Substitutions in a nanobody against a Hydrogenovibrio PilZ domain-containing protein

Target sequence: MLFNNPSVHTERAARVRGQTVTVDAVLTEISISGVVVISPKRASIGTRVEVFFEIPAKGYFRELSTTGFVEHFHSADNGFLLGIRFEDVPDEIKDYIQDFIDYKERLHQLGKKTHHKPDNS

Starting nanobody, numbered sequentially like the target: DVQLVESGGGLVQPGGSLRLSCAASESTASIYNMAWYRQGPGEQRELVAVILVSGITAYADSVKGRFTISRDNAKNMVYLLMSNLRPEDTAVYYCNRLFREPWGQGTQVTVSS

Computed backbone of the complex, before any changes:
């Protein structure tokens, strides 16, 4: 599977940069090993891309980027679902992503105990 | 953790239809991106359908136009409606969160005359 690490869903702006084109996309799932985005343009499996996104981590909003390869491609209702496996992620970026995952998991657990809906962002 | 139980499989003739169900133990189907996977005899497991929290759906090319994924948040259920079934759709079908290894025993679908 694309993720062999914990992942969380989200709904945040992202950008995906290929060789000649950069598109605005929506980040829908994130882990330290990869991401899922909804893209307005298709990308072939094996395409190397750079993904830009912003997450709250370690007290601040972090503007992050990392490179990866399109490993999954599926037609979606309003575009294309791309599963992107990161190729080499610096430890600092992994730490930010893991902090965001831990935060989302804590919100989910708190929402269950208080019957409030967890924050999806 | 989340418990997911697949059901609705069976033996069906080519061209037939089946609806698979995925019952979640909690309100988890509404807060996770969910997927159906399948594994045929001697094959690797493949993702066939996705439904995102936003309601957006996506499909593998091999099933596009024949399969429909849906979700009923009130019942905490995810469904896969399979139409115009072919012998190559024979597999054990699993549900789980998107891009997670399936946990359950799955439900067998056999398409044979």
């Amino acid at each position: 599977m694309l993720f062999n690490n914990p992942s969380v869903h989200t709904e945040r702006a992202a950008r995906v940069r290929g060789q000649t084109v950069t598109v605005d996309a929506v980040l829908t799932e994130i882990s330290i090993s990869g991401v899922v985005v909804i893209s307005p343009k298709r990308a072939s499996i094996g395409t190397r891309v750079e993904v830009f996104f912003e997450i709250p981590a370690k007290g601040y909003f972090r503007e992050l980027s990392t490179t990866g390869f399109v490993e999954h491609f599926h037609s979606a209702d309003n575009g294309f679902l791309l599963g992107i496996r990161f190729e080499d992620v610096p430890d600092e970026i992994k730490d930010y992503i893991q902090d965001f995952i831990d935060y989302k998991e804590r919100l989910h657990q708190l929402g269950k105990k208080t019957h409030h809906k967890p924050d999806n962002s | 953790d989340v418990q997911l139980v697949e059901s609705g499989g069976g033996l069906v003739q080519p061209g037939g239809s089946l609806r698979l169900s995925c019952a979640a133990s909690e309100s988890t189907a509404s807060i996770y991106n969910m997927a159906w996977y399948r594994q045929g005899p001697g094959e690797q497991r493949e993702l066939v359908a996705v439904i995102l929290v936003s309601g957006i759906t996506a499909y593998a090319d091999s099933v596009k136009g024949r399969f429909t994924i849906s979700r009923d948040n009130a019942k905490n259920m995810v469904y896969l409606l399979m139409s115009n079934l072919r012998p190559e759709d024979t597999a054990v079908y699993y549900c789980n969160r998107l891009f997670r290894e399936p946990w359950g025993q799955g439900t067998q679908v056999t398409v044979s005359s």

Every structure and binding outcome here came from prediction, and nothing was measured.

Design 1 carried A58Y, and its predicted affinity was sharply down from the starting nanobody, the first incumbent. In CDR2, A58 had rested against target H74, A76 and L81. With tyrosine there, the complex could not be modelled reliably. The likely reason was size, since a space that suits a methyl group may have no room for a phenol ring.

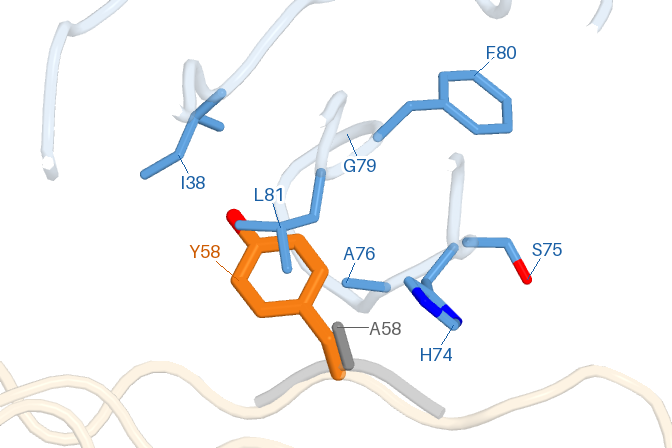
A58Y near target H74, A76 and L81, with the old side chain in gray, the new one in orange and target residues in blue. These views use one predicted model apiece and draw its polar contacts as dashes; only those that persist from model to model count as bonds in the text.

For design 2, our calculations indicated that V50A+L52I+R97G+L98I strongly disfavored complex formation. In the incumbent, V50 met target L81, L52 met target T28 and I38, and L98 met target V36, all on strands, while R97 hydrogen-bonded to the backbone of target S7. The variant had no dependable binding geometry. Shrinking or reshaping three hydrophobic contacts while removing a polar one may have been too much at once, but the effects could not be separated.

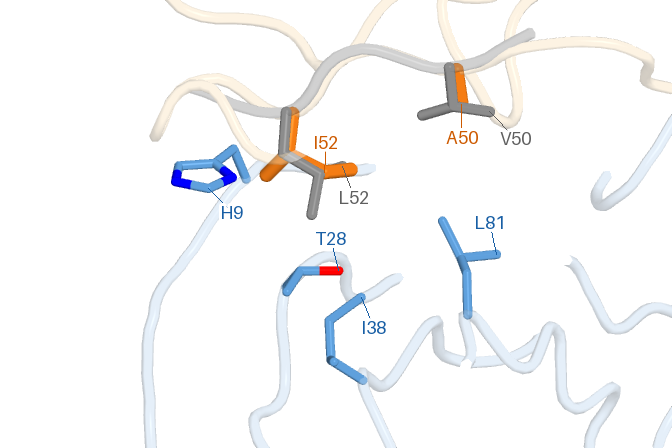
L52I and V50A near target T28, I38 and L81.

Once V50N+L52I+L98K was made in design 3, the predicted interaction was severely undermined. No trustworthy complex emerged. The design put an amide where V50 had touched target L81 and a charge where L98 had touched target V36. Burying polar groups against aliphatic side chains costs them their water without supplying a partner, which offered a plausible explanation.

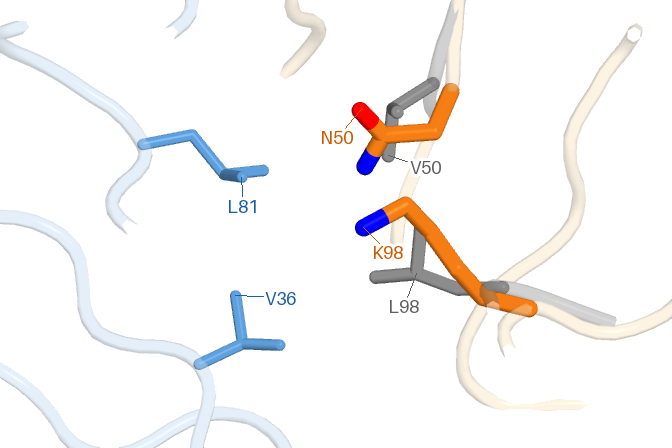
L98K and V50N, laid onto the earlier design's pose, near target V36 and L81.

Design 4 combined N33H+Y59S+R100F+E101D, and modelled affinity fell far below the incumbent's. N33 in CDR1 had hydrogen-bonded to target E29 and the backbone of target T28, an arrangement that a bulkier imidazole might not reproduce. Y59 had bonded to target S75 through its backbone, R100 had only grazed the target's N-terminal segment, and E101 had lain against target M1. The variant's placement was too uncertain to show which change mattered.

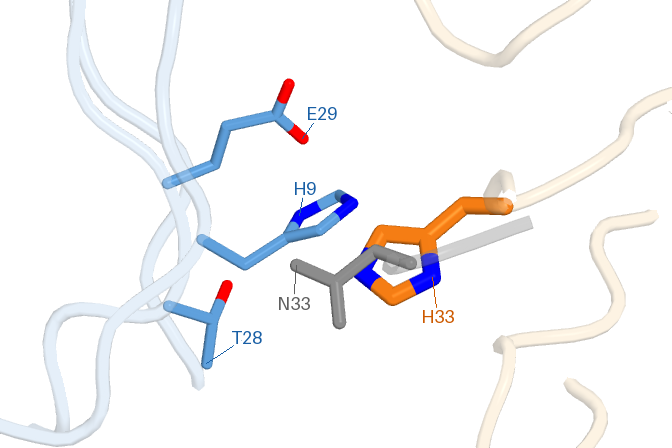
N33H near target H9, T28 and E29.

In design 5, our calculations indicated that F99W disfavored complex formation. F99 in CDR3 had sat among target L2, F3, V36 and H72, bridging the N-terminal segment and the strands. Tryptophan kept all but H72. Elsewhere, binder L52 gained a contact with target L81 and framework Y37 lost its contact with target M1. The larger indole apparently fitted this site less well than a phenyl ring.

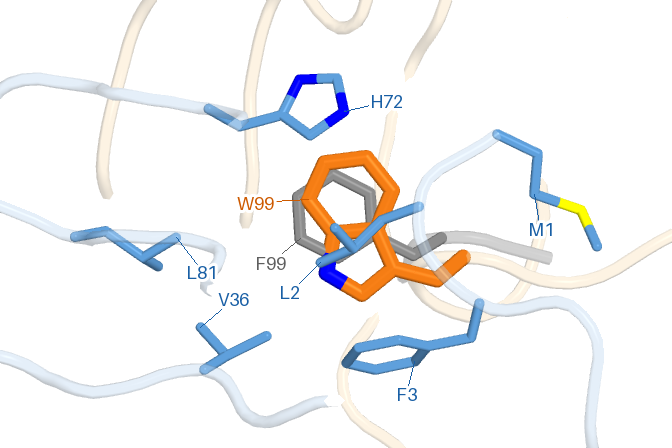
F99W among target L2, F3, V36 and H72.

With T28S+I31G+S54N+I56L in place, design 6 had a stronger predicted interaction and became the incumbent. In CDR2, S54 and I56 had made only glancing contacts. N54 now hydrogen-bonded to target E11, and L56 settled against target I38 and A76. In CDR1, position 28 made no persistent contact before or after, and G31 gave up the isoleucine's backbone bond to target H9 and its contact with target H108. Binder E101 also left target M1. The CDR2 gains may have outweighed these losses, though the improvement belonged to the whole set.

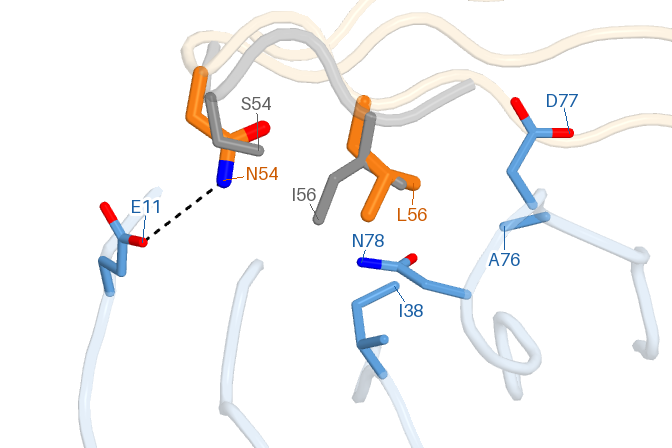
I56L and S54N near target E11, I38 and A76.

Design 7 carried Y32V+L52I+R97Y, and predicted affinity was down from the new incumbent. Y32 had leaned on and hydrogen-bonded to target H108, on a helix. R97 had bonded to the backbone of target S7 and formed a salt bridge with target E29. Neither replacement held a contact, and I52 moved from target T28 and I38 to L81. New links from binder N33 to target H9 and binder D61 to target R42 evidently did not compensate.

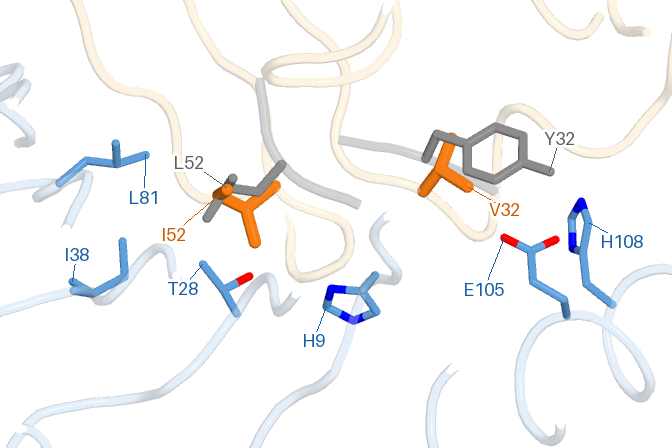
L52I and Y32V near target T28, I38, L81 and H108.

Our calculations for design 8 indicated that V50A+N54D+F99Y weighed heavily against complex formation. No reliable pose was found, and each substitution had a possible cost. Alanine shortened the binder's reach toward target L81, and aspartate put a negative charge where N54 had bonded to the acidic target E11. Tyrosine added a hydroxyl to a ring already enclosed by target L2, F3, V36, H72, L81 and G83.

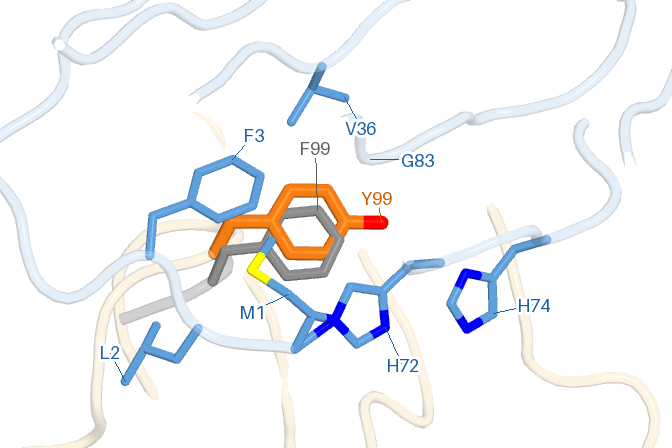
F99Y among target L2, F3, V36, H72 and G83.

When L52I was made alone in design 9, the predicted interaction stayed about as it was in the incumbent, which was retained. Isoleucine again traded target T28 and I38 for L81, and binder E101 regained target M1. One hydrophobic contact seemed able to stand in for another. This suggested that L52I had not by itself caused the declines in designs 2, 3 and 7.

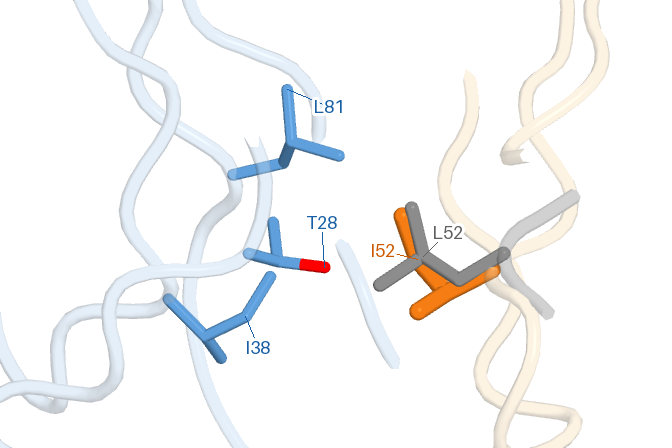
L52I near target T28, I38 and L81.

Design 10 tested the reversion N54S, and predicted affinity was flat, leaving the incumbent in place. Serine lost the hydrogen bond to target E11 and only brushed that residue, while binder E101 again reached target M1. The bond thus appeared to be worth little, perhaps because water competes well for a glutamate on a loop. It was unlikely to be the sole source of the gain in design 6.

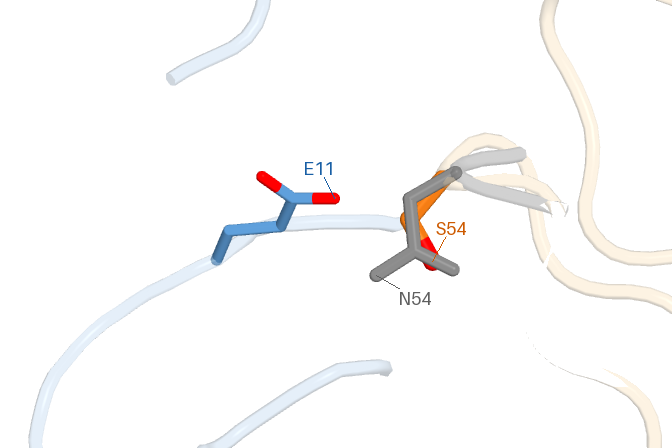
N54S beside target E11.

In design 11, our calculations indicated that Y59G favored complex formation, and it became the incumbent. The CDR2 backbone at position 59 bonded to the backbone of target S75 with either residue. The gain appeared nearby, where binder T57 formed hydrogen bonds with target D77, including one between the backbones. Binder L47 lost a backbone bond to target H74, and the contacts of binder L56 with target A76 and binder A58 with target H74 lapsed. Glycine's flexibility may have let CDR2 align better with the target's S75 to D77 stretch.

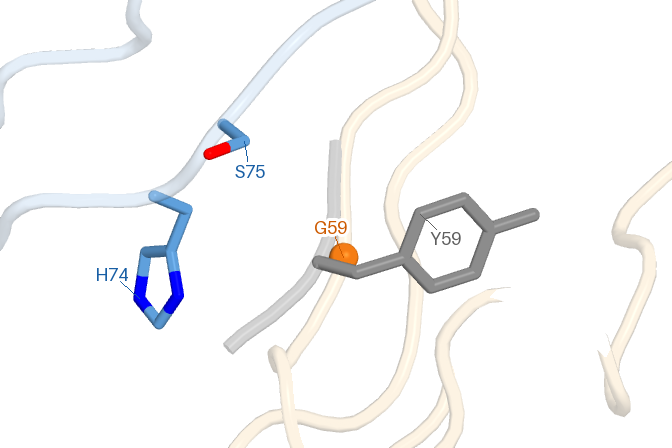
Y59G beside target H74 and S75.

After L52H+A58H+F99M was introduced in design 12, the modelled interaction was greatly weakened. The nanobody could not be placed with confidence. Histidine brought polarity to the contact of L52 with target T28 and I38, and bulk to the space A58 occupied by target A76 and L81. Methionine replaced the rigid, well-surrounded F99 ring with a flexible chain. The result agreed with designs 1 and 5 without isolating any one cause.

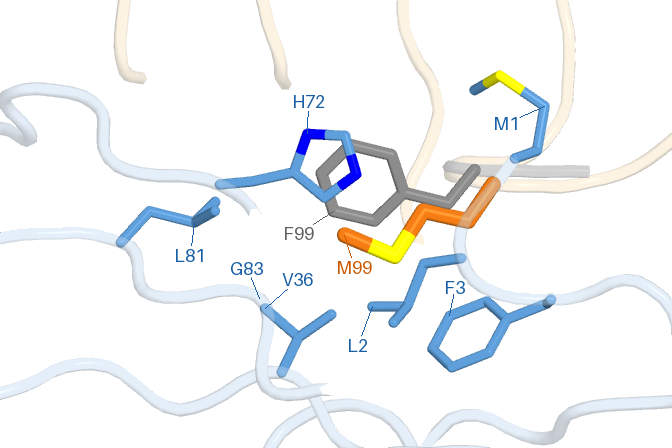
F99M, laid onto the earlier design's pose, among target L2, F3, V36, H72 and L81.

Design 13 carried S28T+A29F+N54G+G59Y, and predicted affinity dropped steeply. In CDR1, position 28 only skimmed target H108 and position 29 held no contact, before or after. G54 lost the bond to target E11. With Y59 restored, binder L47 bonded to target H74 again and binder K64 touched target S75, but the bonds from binder T57 to target D77 vanished. That reversal fitted design 11, although the contacts did not fully explain so large a drop.

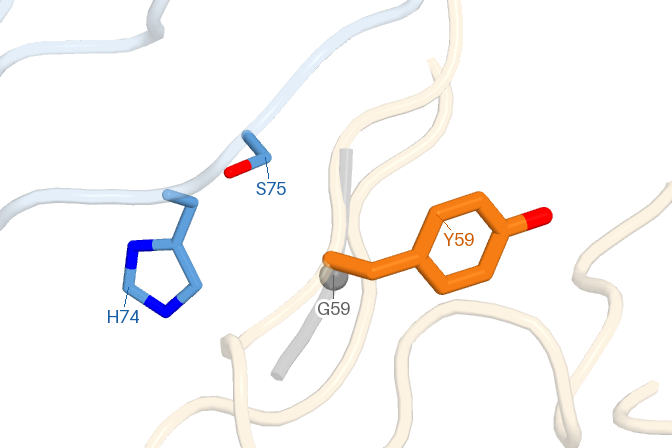
G59Y beside target H74 and S75.

For design 14, our calculations indicated that S27R+G31F+L56W promoted complex formation, making it the incumbent. F31 lay against target H108 and P118, where glycine had merely grazed target H9. L56 had touched target D77, whereas W56 covered target V26, I38 and N78 and hydrogen-bonded to N78. R27 made no lasting contact. In CDR3, R97 gained a bond to target S7 and R100 gained bonds to the backbone of target F3 and N5. Binder Y32 lost its bond to target H108, T57 lost one of its bonds to target D77, and F99 left target M1. The added aromatic surface plausibly helped, but neither ring was tested alone.

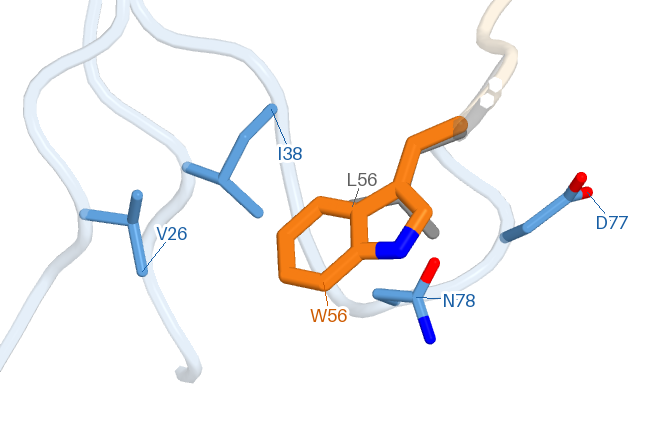
L56W near target V26, I38, D77 and N78.

Once Y32H+V50I+N54S+L98D was made in design 15, the predicted interaction was badly undermined. The complex had no credible pose. Y32 had by then only a faint contact with target H108, and N54S had been neutral earlier. Suspicion therefore fell on the aspartate, which put a charge against hydrophobic target V36, and on the isoleucine, which might have crowded target L81.

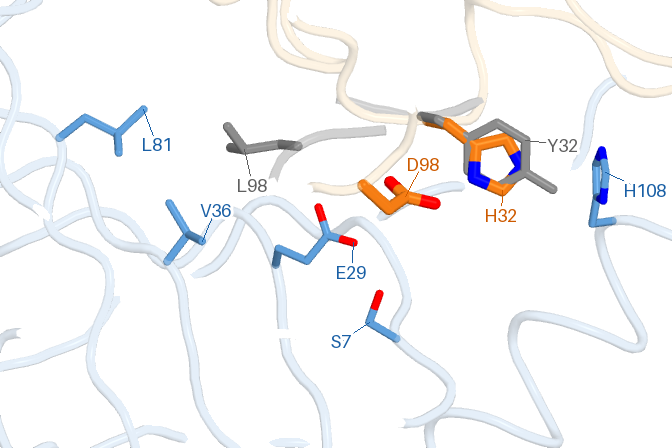
L98D and Y32H, laid onto the earlier design's pose, near target V36, L81 and H108.

Design 16 combined F31G+W56L+G59Y+E101G, and computed affinity was down. G31 lost target H108 and P118, L56 reached only target I38 and A76, and G101 lost target M1. As in design 13, the return of Y59 coincided with binder T57 losing its bonds to target D77. Binder R97 also lost a bond to target S7. Renewed bonds from binder Y32 to target H108 and binder L47 to target H74 apparently fell short of offsetting the partial reversal of two earlier gains.

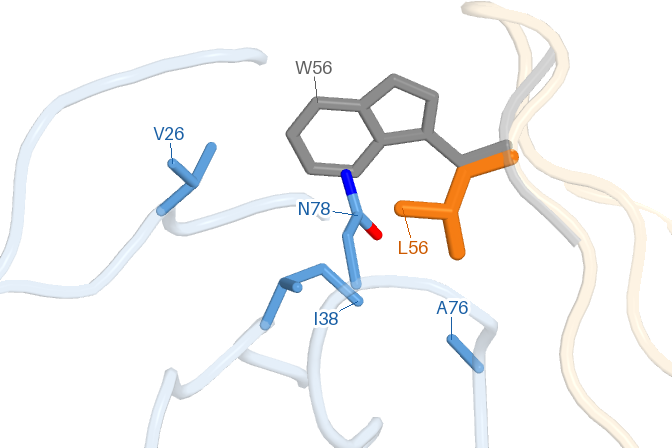
W56L near target V26, I38, A76 and N78.

In design 17, our calculations indicated that R27S+N54K+W56S+T57K was roughly neutral toward complex formation, so the incumbent stayed. Position 27 remained out of contact, and K54 lay against target E11 without the hydrogen bond. S56 gave up target V26 and I38 but still bonded to target N78, and K57 held target D77 through its backbone. Binder F99 and W103 picked up target M1, while R97 lost a bond to target S7 and R100 lost its bonds to target F3 and N5. Tryptophan was thus dispensable in this combination, possibly because the lysines complemented the acidic target E11 and D77.

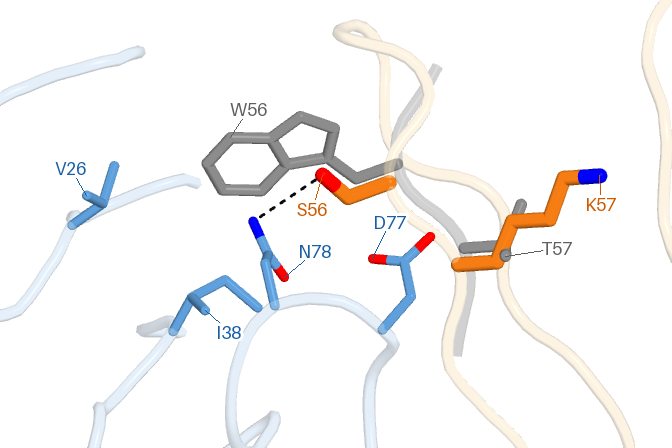
W56S and T57K near target V26, I38, D77 and N78.

Design 14 was the best overall. It differed from the start by S27R+T28S+I31F+S54N+I56W+Y59G, had a confidently modelled interface, and was predicted to bind far better.

Final sequence: DVQLVESGGGLVQPGGSLRLSCAASERSASFYNMAWYRQGPGEQRELVAVILVNGWTAGADSVKGRFTISRDNAKNMVYLLMSNLRPEDTAVYYCNRLFREPWGQGTQVTVSS

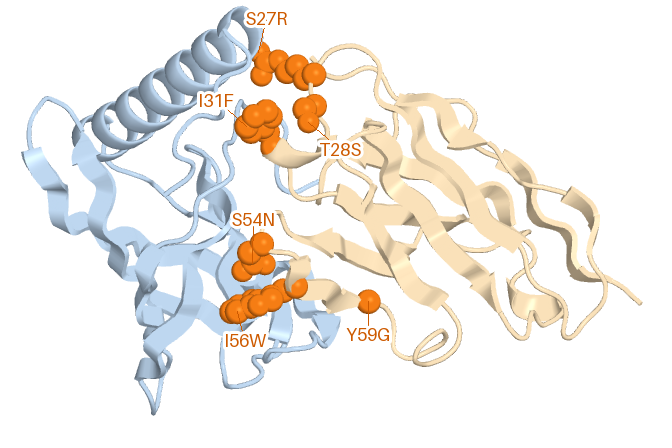
The whole final complex, with the target in pale blue, the binder in pale orange and the side chains that differ from the start as orange spheres.

Taken together, the predictions favored a closely fitted hydrophobic center on this target's strands. On the binder, that meant phenylalanine at 99 among target L2, F3, V36 and H72, alanine at 58 by target A76 and L81, and leucine or isoleucine at 52. V50 against target L81 and L98 against target V36 also seemed worth keeping, although they were only ever changed alongside other positions. Around this center, the favored designs kept N33 and R97 bonding to the target's S7, T28 and E29 region, and had glycine at 59 with the CDR2 backbone paired to target S75 and D77.

The periphery was more permissive. The best predictions had phenylalanine at 31 against target H108 and P118, and a residue at 56 able to bond to target N78, either tryptophan or, together with other changes, serine. Position 54 accepted asparagine, serine or, in combination, lysine. The predictions argued against larger rings at 58 and 99 and, less directly, against polar or charged side chains at 50 and 98, an acid facing target E11, and losing Y32 and R97 together.